# Side-chain preferences of a nanobody against phosphoglycerate mutase

The target is the 2,3-diphosphoglycerate-dependent phosphoglycerate mutase from Bacillaceae.

Target sequence: MLTIYLVRHGQTEWNLEGRLQGWGNGELTKEGINDALALGRRLINVPIDLIYSSSSKRAYQTAELITGSRDIPIIQDDALREMGFGDWEGRIRTEIEKEYEHEYKAFWETPHLYNRNSGELFSHVIDRVVSAFNEIVEKHPSGTVMVVSHSITLRVLIAYIKKLPLDKLFTQKPGLGNTSLTKIVVKDGHPEIIFEGDMSHKVK

Starting nanobody sequence: QLQLVESGGGLVQAGGSMRLSCAASGTDNIESMGWHRQAPGKQRELVAKIVDSITVYDDSVKGRFTISRDNTKNTVYLQMNSLKVEDTAVYYCAARRNTRLTRRYWGQGTQVTVSS

All structures and effects on binding are computed rather than measured, and are best read as plausible estimates.

## The CDR3 contact with the target strand

Round 1 tests R100->A in the binder's CDR3 (numbering is sequential along each chain), and its predicted effect on binding is unfavorable. Alanine keeps the backbone pairing with target Q76 but loses arginine's additional hydrogen bond to that residue's backbone. Binder T102 also comes away from target Y60, and either loss could contribute. The starting design remains the parent.

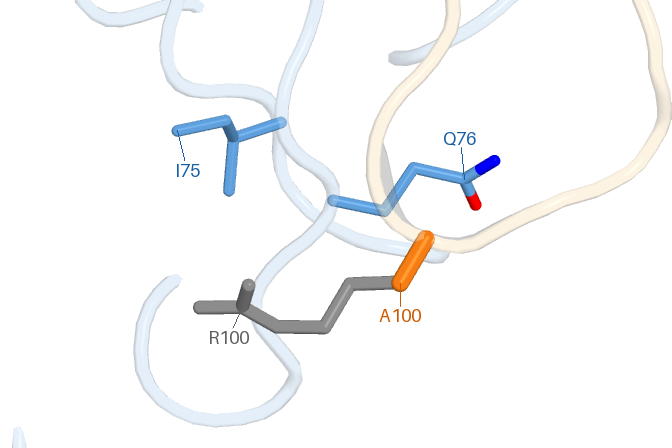
R100->A beside target I75 and Q76, with the old side chain in gray, the new one in orange and target residues in blue. Only one of the repeated predictions is pictured each time, with dashes for its possible hydrogen bonds; the text goes by what most predictions agree on, which may be fewer bonds.

In round 2, it seems that L101->I, when placed in the parent, is unfavorable to modelled binding. Both isomers rest against target I75, but binder T102 again loses target Y60. Isoleucine branches closer to the backbone, which may alter how the loop lies along the target strand.

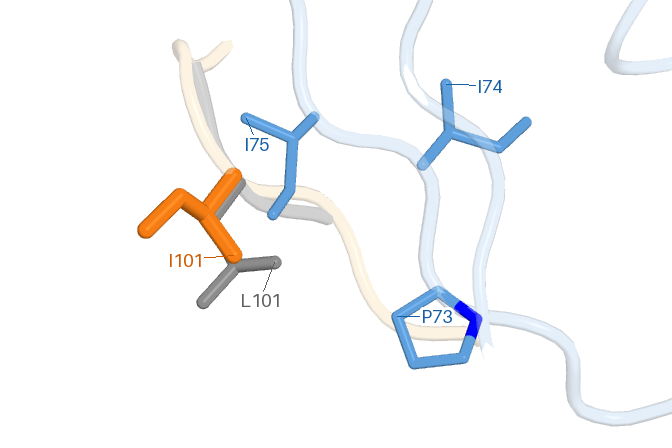
L101->I beside target P73, I74 and I75.

## CDR2, CDR3 and the target's helices and loops

Round 3 places V56->M in the binder's CDR2, and predicted binding falls far below the parent's. Valine touches L37 on a target helix, while methionine reaches both L37 and target L65. The added contact does not explain the loss, although a long, flexible chain may fit less well than a compact one.

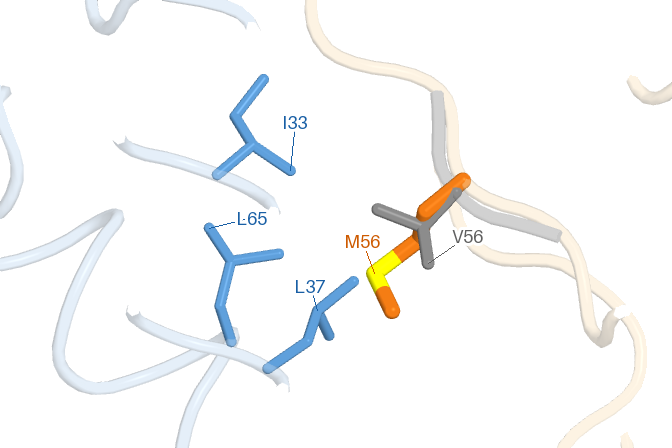
V56->M with target I33, L37 and L65.

Against the parent, the round 4 variant carrying I54->M and R103->V loses heavily on predicted affinity. In the parent, binder I54 nestles among target L28, I33 and Q61, and binder R103 lies against target P73. The variant cannot be placed reliably on the target, so its contacts are unknown, and neither mutation can be blamed alone.

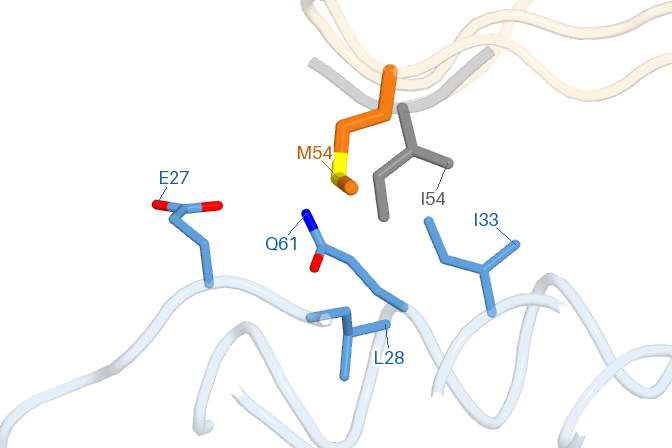
I54->M, overlaid on the parent's pose, with target E27, L28, I33 and Q61.

For R104->L in round 5, the computed effect on binding is favorable. This CDR3 arginine forms a salt bridge with target E64 and hydrogen bonds to target T67 and the backbones of G68 and R70. Leucine instead lies against target D71 and bonds to it through its own backbone, while binder W106 loses its contacts there.

Binder S32 also gains a hydrogen bond to target E64. Because binder K49 and R96 already pair with that glutamate, a third positive charge may not repay the cost of shedding its water. The variant becomes the parent.

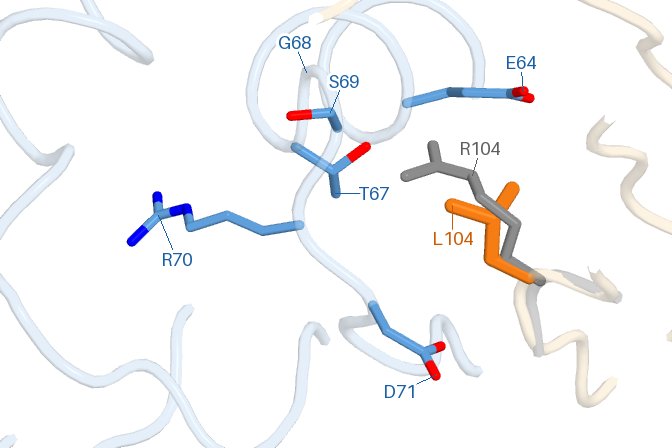
R104->L with target E64 and residues T67 through D71.

In round 6, the pair I54->L and R100->G appears strongly unfavorable to predicted binding. Leucine retains isoleucine's contacts with target I33 and Q61, whereas glycine gives up arginine's hydrogen bonds and packing at target Q76 and only grazes the strand. A more flexible CDR3 is a plausible cause, but the two mutations are not separated.

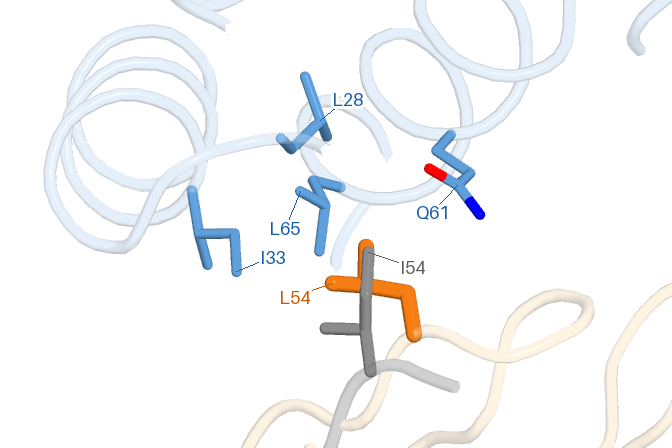
I54->L with target L28, I33, Q61 and L65.

## The three CDRs around target Y60, L37 and Q76

Round 7 puts E31->V in the binder's CDR1, and expected binding stays about level with the parent's. Either side chain leans on target Y60, suggesting that this contact needs no charge. Binder D52 trades its salt bridge with target K57 for a hydrogen bond to target Q61. The mutation is not retained.

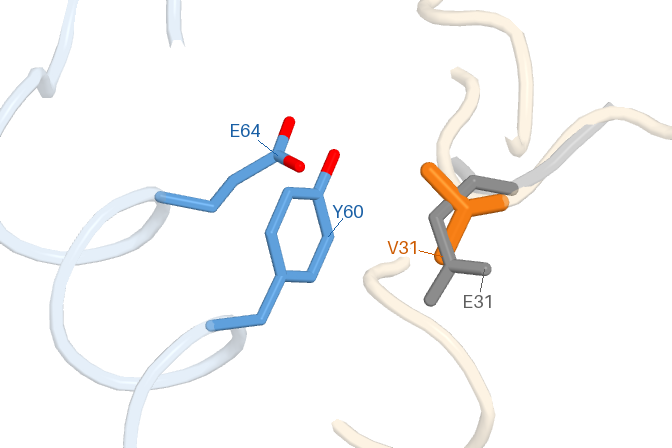
E31->V beside target Y60 and E64.

Against the parent, the R100->Y variant of round 8 loses on modelled affinity. Tyrosine keeps the backbone pairing and packing with target Q76 and also reaches target I75. Like alanine and glycine, however, it lacks arginine's extra bond to the Q76 backbone, and the ring apparently does not compensate.

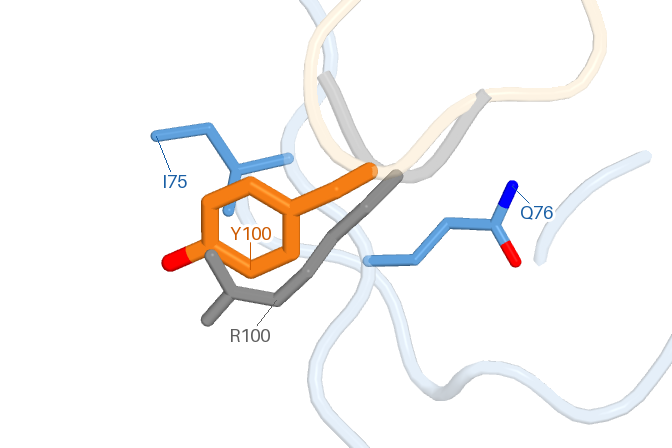
R100->Y beside target I75 and Q76.

Round 9 repeats V56->M, now in the parent carrying L104, and the predicted effect is strongly unfavorable. This time methionine leaves target L37, valine's partner, and touches target L65 instead. Large losses in two backgrounds suggest that methionine is poorly matched to this helical surface.

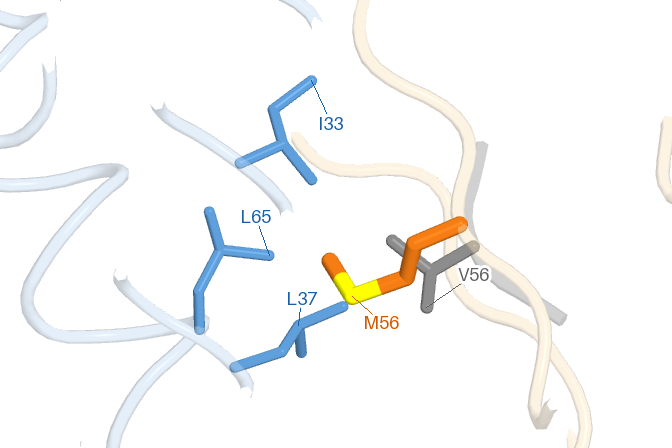
V56->M near target I33, L37 and L65.

In round 10, it seems that V56->M together with R96->L is highly detrimental to computed binding. In the parent, R96 of CDR3 forms a salt bridge with target E64, bonds to the backbone of target I72 and lies against E64 and I74. Leucine cannot supply those polar interactions, but the variant has no dependable modelled arrangement to inspect. Since V56->M alone is already very costly, the share due to R96->L is unknown.

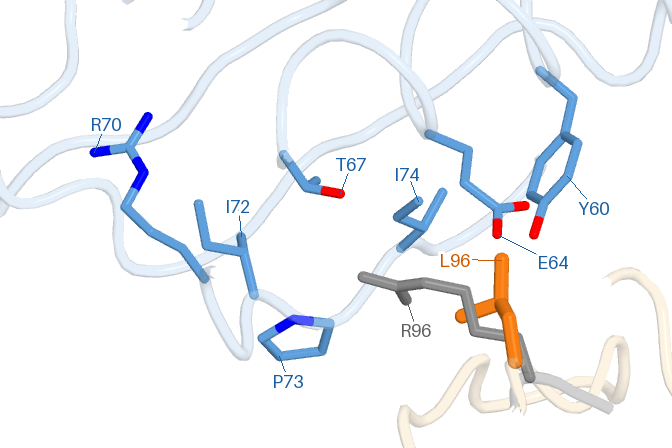
R96->L, overlaid on the parent's pose, with target residues including E64, I72 and I74.

## CDR3 along target R70 to Q76

Round 11 introduces L101->G on the binder, and predicted binding drops sharply. Leucine covers target I75, whereas glycine scarcely reaches the strand. Binder R100 also loses its backbone pairing with target Q76, and binder T102 leaves target Y60. Together with the isoleucine result, this suggests that leucine helps hold its neighbors in position.

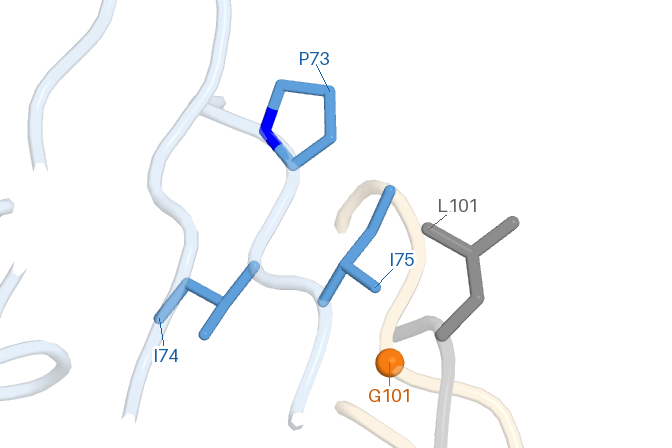
L101->G beside target P73, I74 and I75.

Against the parent, the L104->F variant of round 12 loses on expected affinity. Phenylalanine preserves leucine's packing and backbone hydrogen bond at target D71 and adds contact with target R70. These contacts do not account for the decline, though a rigid ring may suit the target loop less well.

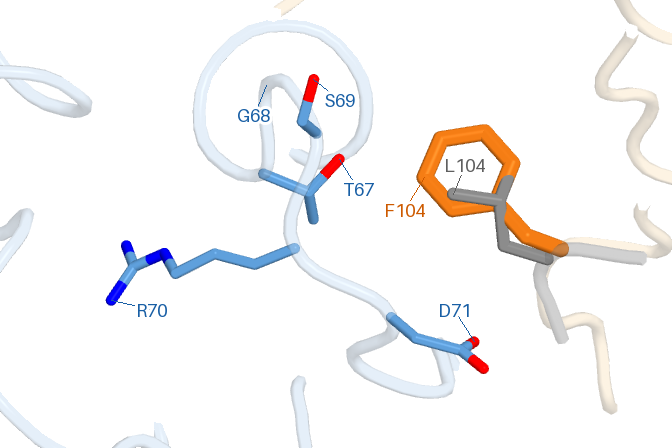
L104->F with target residues T67 through D71.

The prediction for T102->M in round 13 gives its effect on binding as favorable. Like threonine, methionine touches target Y60 and pairs with the backbone of target I74, but it also packs against I74 and Q76. Its longer, nonpolar chain plausibly fills the space between helix and strand.

Binder N98 gains hydrogen bonds to target Y60 and Q76. Meanwhile, binder R100 loses its extra bond to Q76 and binder L101 its contact with target I75, so neither interaction is indispensable in this setting. The new parent carries M102 and L104.

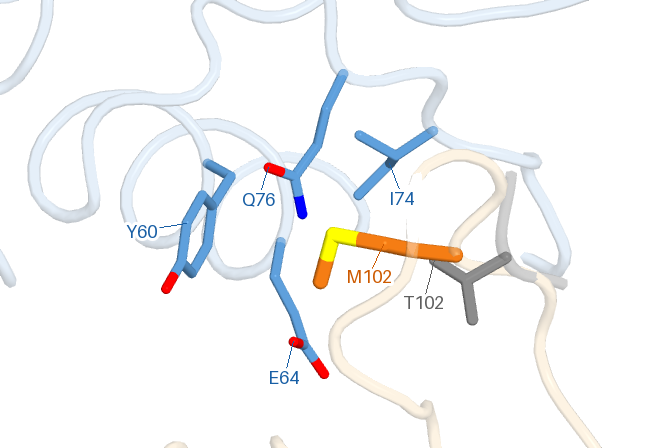
T102->M with target Y60, E64, I74 and Q76.

## CDR1, CDR2 and the target's helical face

In round 14, E31->V with S53->D seems inconsequential for predicted binding. Valine maintains glutamate's contact with target Y60. In CDR2, serine has no stable partner, and the aspartate replacing it sits near the similarly charged target E27. Binder D52 ceases to lie close to E27, which may offset the new repulsion. The parent is unchanged.

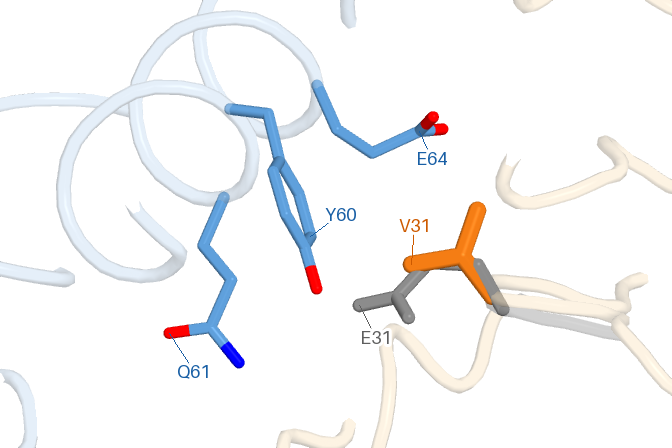
E31->V with target Y60, Q61 and E64.

Round 15 places E31->V alone on the binder, and computed binding is flat relative to the parent. Contact with target Y60 persists, and binder D52 again exchanges its salt bridge with target K57 for a hydrogen bond to target Q61. The match with round 14 implies that S53->D matters little, and the parent is kept.

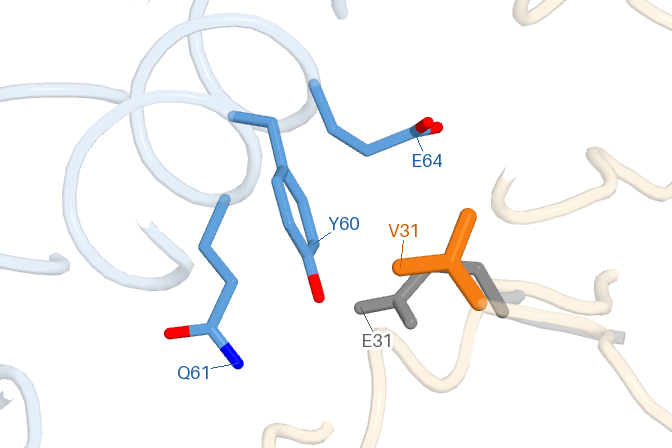
E31->V beside target Y60, Q61 and E64.

Against the parent, the round 16 variant with V56->W and N98->I loses on predicted affinity. Tryptophan meets target L37 as valine does, but isoleucine in CDR3 cannot reproduce asparagine's hydrogen bonds to target Y60 and Q76 and makes little contact. Either mutation may be responsible. The loss is milder than those seen with V56->M in earlier parents, so size alone is unlikely to govern position 56.

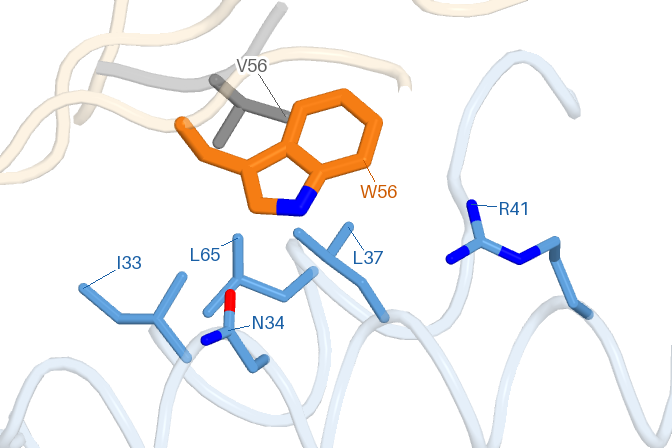
V56->W with target I33, N34, L37, R41 and L65.

Round 17 combines E31->V and S32->V in CDR1, and the modelled effect on binding is favorable. Binder V31 stays against target Y60, while V32 replaces serine's hydrogen bond to target E64 with packing on the same residue. Because E31->V alone is neutral in this parent, the gain points to S32->V, at least alongside V31. With binder K49 and R96 balancing its charge, target E64 may benefit more from a close nonpolar neighbor than from another hydrogen bond. Both mutations are kept.

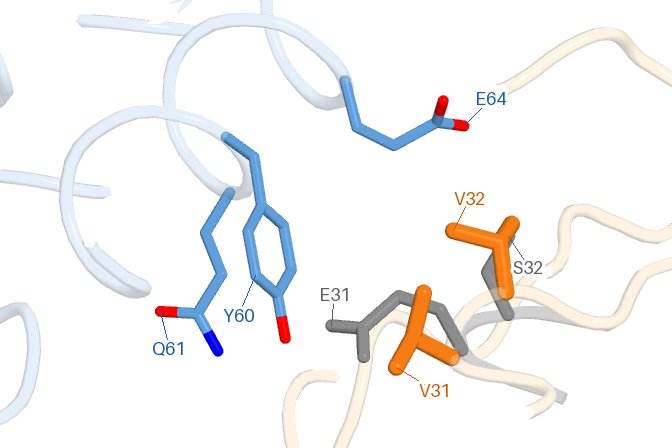
E31->V and S32->V with target Y60, Q61 and E64.

## The interface as a whole

The best design is the round 17 variant, which carries E31->V, S32->V, T102->M and R104->L. It is predicted to bind far better than the starting design, and its interface is modelled with confidence.

Final sequence: QLQLVESGGGLVQAGGSMRLSCAASGTDNIVVMGWHRQAPGKQRELVAKIVDSITVYDDSVKGRFTISRDNTKNTVYLQMNSLKVEDTAVYYCAARRNTRLMRLYWGQGTQVTVSS

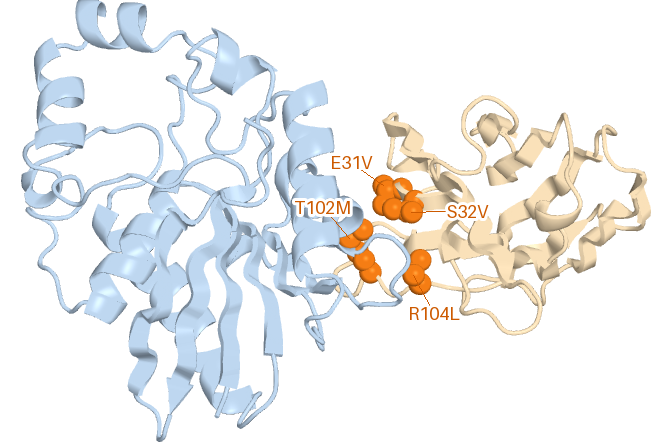
The final complex, with the target in pale blue, the binder in pale orange and side chains that differ from the start as orange spheres.

The predictions favor a binder that meets target E64 with the positive charges of K49 and R96 and places nonpolar side chains nearby. These are a small valine at 32 against E64, a flexible methionine at 102 spanning target Y60, I74 and Q76, and a leucine at 104 beside target D71. Binder positions 100 and 102 pair with the target strand through their backbones, and arginine at 100 and leucine at 101 fare best among the residues tried.

In CDR2, the predictions favor valine at 56 against target L37. Binder I54, R96, N98 and R103 are reasonable to retain, although each is changed only alongside another mutation. Position 31 accepts glutamate or valine, and position 53 appears to tolerate aspartate.

The predictions argue against methionine at 56, glycine in the strand-facing part of CDR3, and arginine or phenylalanine at 104. As the substitutions at 56 and 104 show, reaching more target residues does not by itself improve predicted binding.